Q: What are the target and the starting design?

A: The target is the addiction module toxin RelE from the Microgenomates group, and the binder is a nanobody. All structures and outcomes here are predictions, with no affinity measurements behind them.

Target sequence: MFRISISPEAKSQLKSIKKRHQNAIKIVIDDLKENPYLGKPLGRELTGKYSYRVGIYRIIYKINKKDKTVQILTAGHRSSVYN

Starting nanobody: QVQLQESGGGLVQAGGSLRLSCAASERTSSRYNMGWFRQGPGKEREFAAAIFGSRGSTYYADSVKGRFTISRDNDKNTVYLQMNSLKPDDTAVYYCAAGRGYFGPYKDLGSEPDYWGQGTQVTVSS

Predicted structure:
Amino acid sequence: MFRISISPEAKSQLKSIKKRHQNAIKIVIDDLKENPYLGKPLGRELTGKYSYRVGIYRIIYKINKKDKTVQILTAGHRSSVYN
Amino acid sequence: QVQLQESGGGLVQAGGSLRLSCAASERTSSRYNMGWFRQGPGKEREFAAAIFGSRGSTYYADSVKGRFTISRDNDKNTVYLQMNSLKPDDTAVYYCAAGRGYFGPYKDLGSEPDYWGQGTQVTVSS
């Protein structure tokens, strides 16, 4: 089971999201502990990162296999995490 | 591509029970979230139940909580929906669904499964 590390920026972004949408995102984050490869691997300038879709939101993260840690980098509206 | 095939629909009297099955064409337990949506006559398709992650965490729409139970048999690549205490309002086409992303009851979230079954009709007579 992987550990979850949430960046200060991602924590702040999560707090600005509607409570019920936060609940959906927390479900996804909990699932990443069991299988961090549920997300889509990203390419180009985001190579090495993953994206997990939660409706209009995206969770961007990295997987550290050596430390067995999922590093949550950003969590926000799909229009802002790629732009 | 994941192919999904529902079975177990039919006609049942109010207060009765029915168990739906959804067979997946490939192993889904570690790669996909699985669930059920339904569409009643003249209504939009709505979320009913989901089973997420390898732990099998379950989530239900308020309208079915306590009456429906979703479960998964990983060895058979099959998801079940046990429906108890059925009401005429439960009459709908029930769709099995799968996705790599979240899907659930919050319509303003805009979430949607990646794959759908063909649907199975459930009719609850009064």
């Amino acid at each position: 089971m992987f550990r979850i590390s949430i960046s200060p920026e991602a924590k702040s972004q999560l707090k600005s999201i509607k409570k019920r949408h936060q609940n959906a995102i927390k479900i996804v984050i909990d699932d990443l502990k069991e299988n961090p490869y549920l997300g889509k691997p990203l390419g180009r300038e985001l190579t090495g990162k993953y994206s997990y879709r939660v409706g209009i939101y995206r969770i961007i993260y990295k997987i550290n296999k050596k430390d067995k840690t999922v590093q949550i980098l950003t969590a926000g509206h799909r229009s802002s995490v790629y732009n | 591509q994941v192919q999904l095939q529902e079975s177990g629909g039919g006609l049942v009297q109010a207060g009765g029970s029915l168990r739906l099955s959804c067979a997946a064409s490939e192993r889904t337990s570690s790669r996909y979230n699985m669930g059920w949506f339904r569409q009643g006559p003249g209504k939009e398709r709505e979320f009913a139940a989901a089973i997420f992650g390898s732990r099998g965490s379950t989530y239900y729409a308020d309208s079915v909580k306590g009456r429906f139970t979703i479960s998964r048999d990983n060895d058979k690549n099959t998801v079940y929906l046990q429906m108890n205490s059925l009401k005429p309002d439960d009459t709908a086409v029930y769709y099995c669904a799968a996705g790599r992303g979240y899907f659930g009851p919050y319509k303003d979230l805009g979430s949607e499964p990646d794959y759908w079954g063909q649907g199975t009709q459930v009719t609850v007579s009064s």

Q: How does the nanobody sit on the toxin?

A: Numbering sequentially along each chain, rather than by an antibody scheme, CDR3 makes most of the contacts. Its Y102 lies against target A24, V28 and V54, where a helix meets a strand, and its L109 against target H21, V54 and Y57. Binder D108 and D114 pair with positive charges, Y106 rests on target R20, and R100 hydrogen-bonds to target G39 and Y52.

From CDR2, F52 and Y59 lean on the target's helical I27, while R55 reaches target D30 and E34. In CDR1, S30 and N33 hydrogen-bond to target N35 and Y52, respectively. Each design is compared with its parent, the best design so far.

Q: What does R55S do in CDR2?

A: It is predicted to be neutral. The arginine forms a salt bridge with target D30 and lies against E34. Serine gives up the bridge, keeps the E34 contact and hydrogen-bonds to target D31. Either the new bonds compensate or the bridge contributes little. The starting design remains the parent.

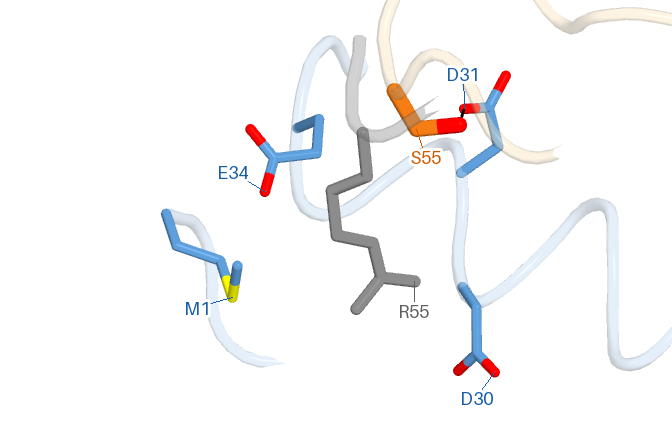
R55S near target D30, D31 and E34, with the old side chain in gray, the new one in orange and target residues in blue. The close-ups each come from a single predicted structure, whose polar contacts are dashed; the text counts only contacts that most of the models share.

Q: What about D108I with D114Y in CDR3?

A: The pair is predicted to diminish binding and is not kept. In the parent, D108 forms salt bridges with target K18 and R20 and a hydrogen bond with H21, while D114 pairs with target R53. The variant has no reliable modelled position on the target. Losing two negative charges beside basic residues is a plausible cause, but the two effects cannot be separated.

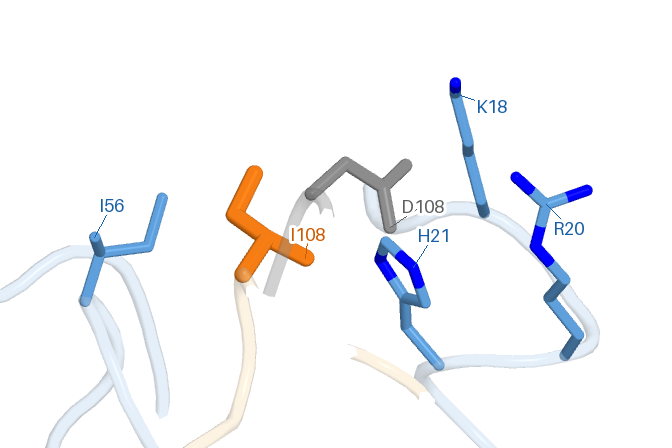
D108I with target K18, R20, H21 and I56.

Q: How does S54D in CDR2 fare?

A: Predicted binding is essentially unchanged, so the parent stays. Serine only grazes target E34, and aspartate only grazes target N35. Next door, binder R55 switches its salt bridge from target D30 to E34, which may be a roughly even exchange.

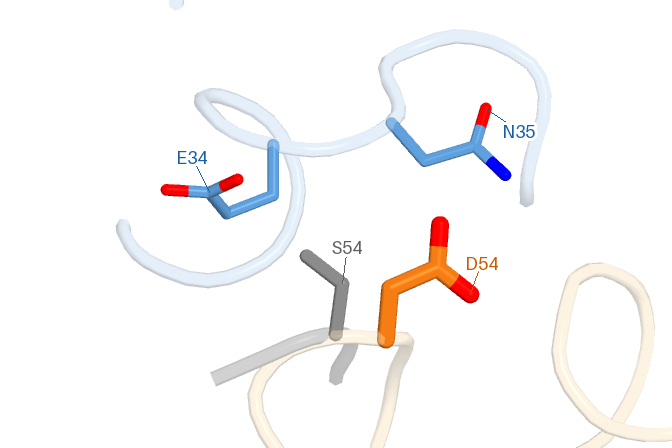
S54D beside target E34 and N35.

Q: And R55G?

A: This is predicted to be neutral and is not adopted. The salt bridge to target D30 and the packing against E34 go, replaced by a backbone hydrogen bond to E34. Since even glycine serves, the arginine side chain seems dispensable.

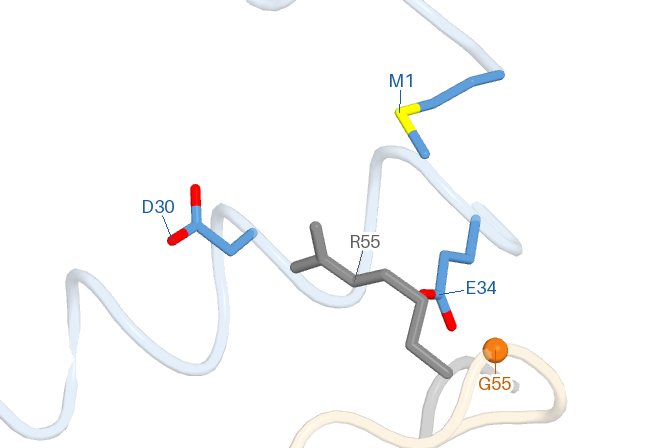
R55G with target M1, D30 and E34.

Q: What happens with R31K in CDR1?

A: It is predicted to leave binding about the same, and the parent stands. Arginine merely brushes target L38, and lysine makes no lasting contact. The charge is conserved, and there is little interaction to lose.

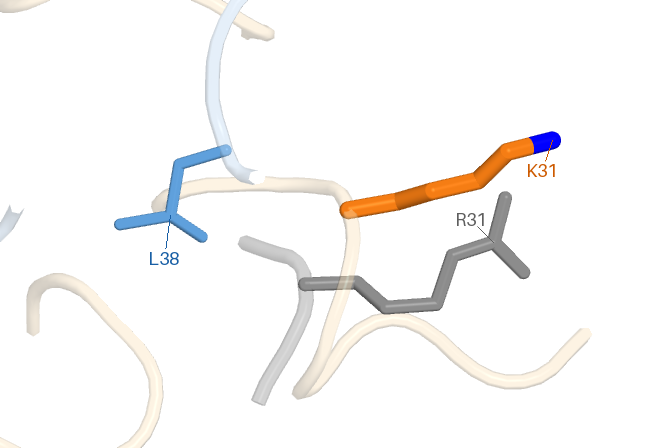
R31K near target L38.

Q: What comes of Y102N with D108M?

A: Together these CDR3 substitutions are predicted to be deleterious, and both are dropped. Y102 covers target A24, V28 and V54, and its backbone bonds to that of target R53. Small, polar asparagine is a poor chemical match for that nonpolar patch, and methionine cannot reproduce the salt bridges from D108 to target K18 and R20. The complex is too uncertain to show new contacts, and either change could be responsible.

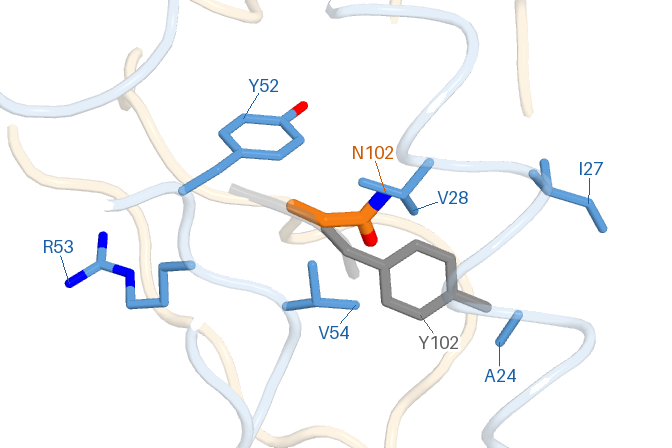
Y102N with target A24, I27, V28, Y52, R53 and V54.

Q: What does G101L do in CDR3?

A: It is predicted to diminish binding, so glycine stays. The glycine makes only glancing contact with Y52 and R53 on the target strand, and the leucine variant gives no dependable binding arrangement. Leucine's branched shape may fit poorly here, but the contacts do not establish a cause.

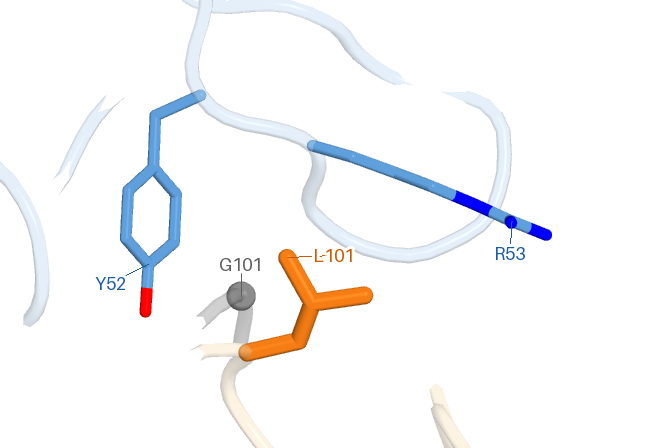
G101L beside target Y52 and R53.

Q: How about Y106R with D108G?

A: A deleterious effect is predicted for this CDR3 pair, and it is set aside. In the parent, Y106 rests on target R20 and D108 engages target K18, R20 and H21. The variant cannot be placed with confidence. Adding a positive charge and removing a negative one beside this basic patch could cause repulsion, though neither substitution is tested alone.

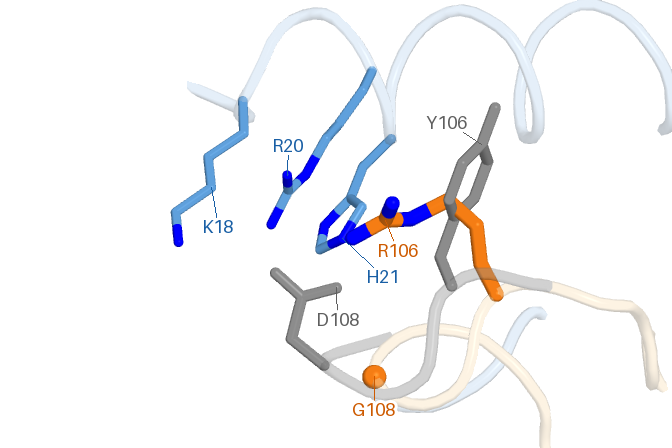
Y106R and D108G with target K18, R20 and H21.

Q: What is the effect of R100G in CDR3?

A: The prediction is neutral, leaving the parent in place. The arginine side chain hydrogen-bonds to the backbone of target G39, and its own backbone bonds to target Y52. Glycine keeps only faint contact with target Y52 and R53, so those bonds appear to bring little net benefit.

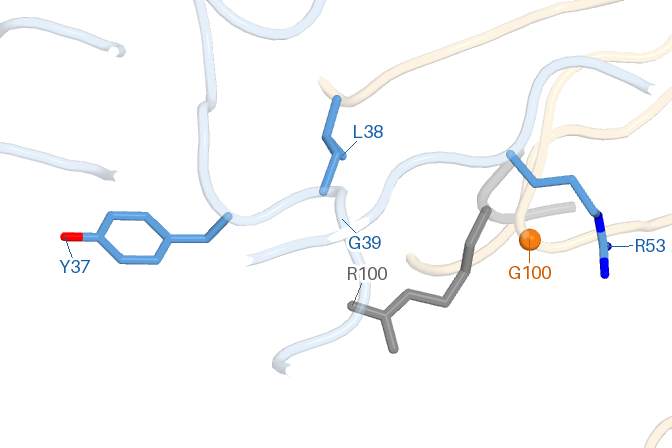
R100G with target Y37, L38, G39 and R53.

Q: And L109F, in the same loop?

A: Phenylalanine is predicted to diminish binding and is not retained. Leucine nestles among target H21, V54 and Y57, with a backbone-to-backbone hydrogen bond to target I56. The variant yields no trustworthy model of the complex. Both residues are hydrophobic, so the larger, rigid ring may simply be the wrong shape.

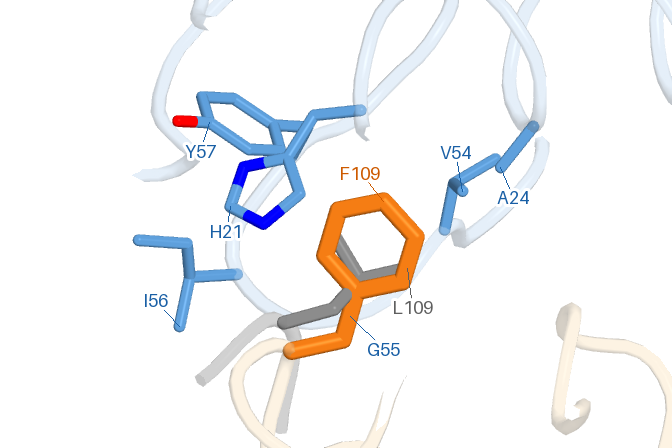
L109F with target H21, A24, V54, G55, I56 and Y57.

Q: What follows from Y59V in CDR2 with R100L in CDR3?

A: The combination is predicted to boost binding and becomes the parent. Y59 packs against target I27, which valine scarcely reaches. L100 keeps the backbone hydrogen bond to target Y52 but loses arginine's bond to G39. These thinner contacts do not explain the gain, and neither substitution can be credited separately.

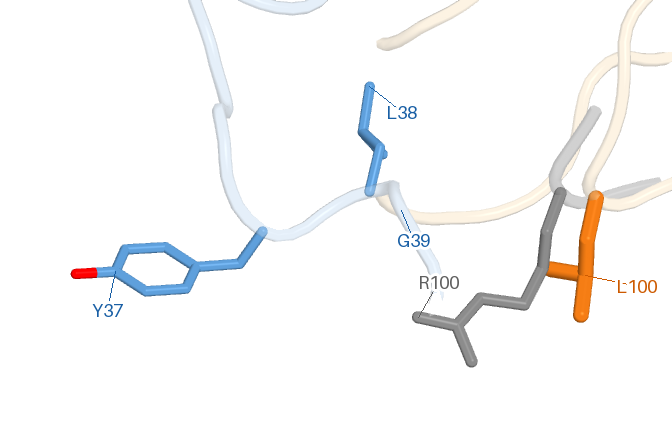
R100L with target Y37, L38 and G39.

Q: What does S30P in CDR1 do on this parent?

A: It is predicted to be beneficial and is carried forward. In this parent, serine only skims target N35 and L38, whereas proline packs against L38. Its nonpolar ring suits that loop leucine, and its restricted backbone may also steady CDR1.

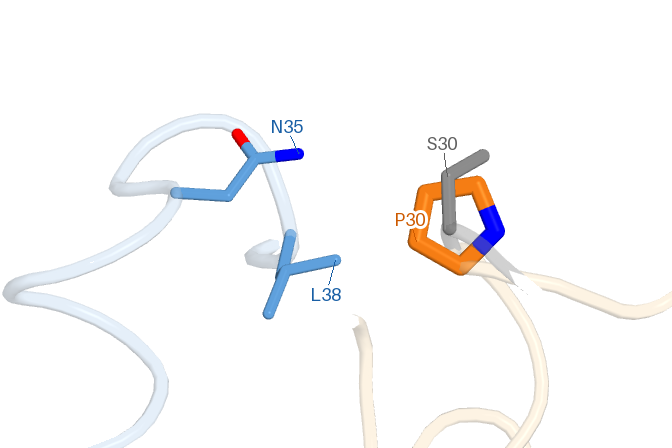
S30P near target N35 and L38.

Q: How does G101Y fare?

A: Tyrosine is predicted to boost binding, and this design becomes the parent. Where glycine hardly meets target Y52 and R53, tyrosine packs against both. Binder Y102 trades its backbone bond with target R53 for one with Y52, and binder P30 loses its packing on target L38.

A flat aromatic ring can lie against another ring or an arginine, which may explain why tyrosine helps where leucine does not. The two are tested on different parents, however, so the background could also matter.

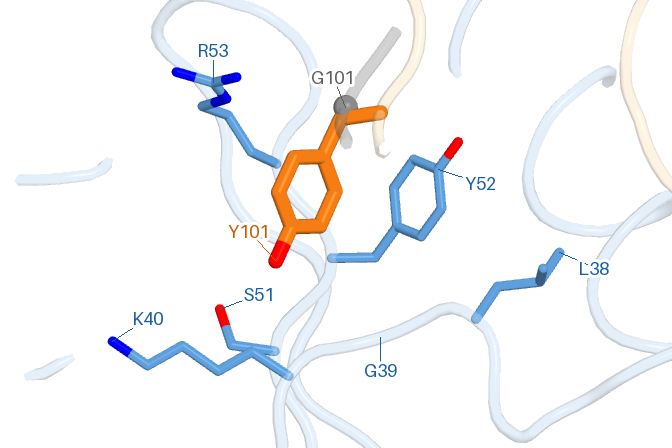
G101Y with target L38, G39, K40, S51, Y52 and R53.

Q: What about S54Q in CDR2 with L109S in CDR3?

A: This pair is predicted to diminish binding sharply and is discarded. Binder position 54 goes from packing on target E34 to a backbone hydrogen bond with it. S109 touches and hydrogen-bonds to target H21, but loses leucine's contacts with V54, Y57 and I56.

Binder D108 takes over the backbone bond to target I56, and Y106 meets target H21. Meanwhile, binder N33, R55 and Y102 lose interactions with target Y52, D31 and V54, respectively. Lost hydrophobic packing at 109 is a likely contributor, although S54Q may share the blame.

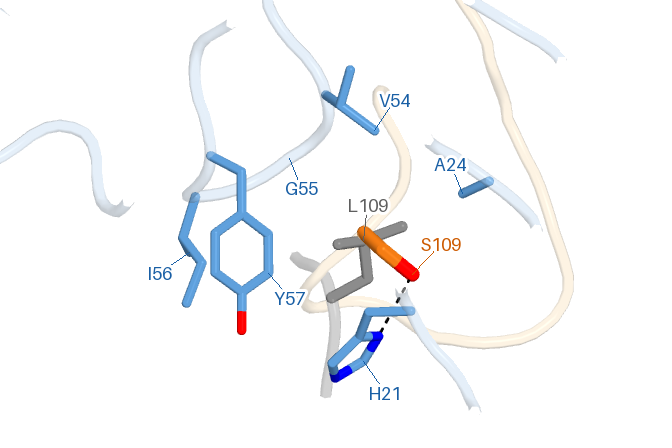
L109S with target H21, A24, V54, G55, I56 and Y57.

Q: And L109T on its own?

A: It is predicted to be strongly deleterious, so leucine stays. Threonine retains the packing on target H21 but not on V54 or Y57, and the backbone bond to target I56 again passes to binder D108. The salt bridges from D108 to target K18 and from D114 to target R53 also disappear. Leucine thus seems to fill this site and position the surrounding loop in a way that a shorter, polar residue cannot.

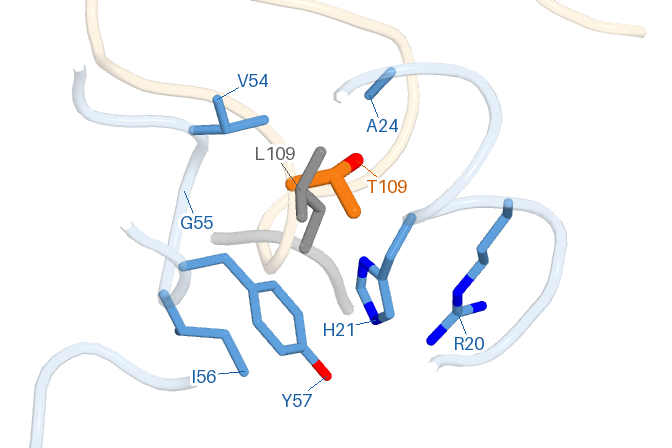
L109T with target R20, H21, A24, V54, G55, I56 and Y57.

Q: What does R55K do?

A: Its predicted effect is neutral, and the parent is unchanged. Here arginine lies along target D30, D31 and E34, with a backbone hydrogen bond to D31. Lysine keeps only that bond. As with serine and glycine, the side chain seems to matter little.

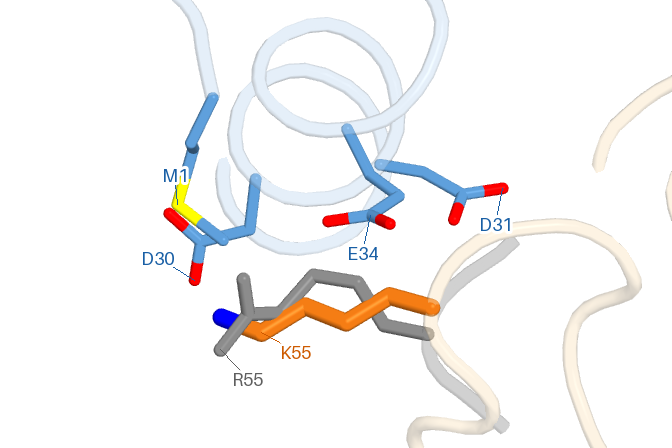
R55K with target M1, D30, D31 and E34.

Q: Which design is best overall?

A: The one carrying S30P, Y59V, R100L and G101Y. It is predicted to bind far better than the starting design, though its modelled interface is only moderately certain.

Final nanobody: QVQLQESGGGLVQAGGSLRLSCAASERTSPRYNMGWFRQGPGKEREFAAAIFGSRGSTVYADSVKGRFTISRDNDKNTVYLQMNSLKPDDTAVYYCAAGLYYFGPYKDLGSEPDYWGQGTQVTVSS

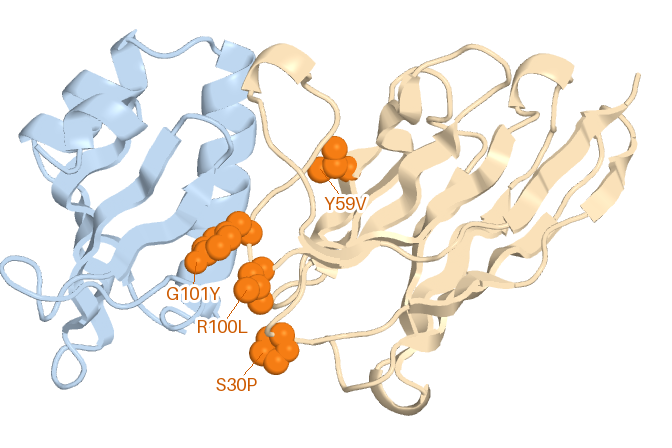
The whole final complex, with the target in pale blue, the binder in pale orange and side chains that differ from the start as orange spheres.

Q: What does this target want from a binder?

A: The predictions favor an interface carried by CDR3, with tyrosine at 101 against target Y52 and R53, and leucine at 109 among target H21, V54 and Y57. They also favor keeping Y102 on the nonpolar helix and strand surface, Y106 on target R20, and the acidic D108 and D114 facing target K18, R20 and R53. Evidence for those four comes only from paired substitutions.

Outside CDR3, proline is favored at 30, although its packing on target L38 does not persist. N33 and F52 keep their contacts with target Y52 and I27 but are untested. V59 and L100 are supported as a pair, while binder positions 31, 54 and 55 tolerate the single substitutions tried.

The predictions argue against leucine at 101, against a bulky ring or a small polar residue at 109, and against stripping negative charge from beside the target's basic patch.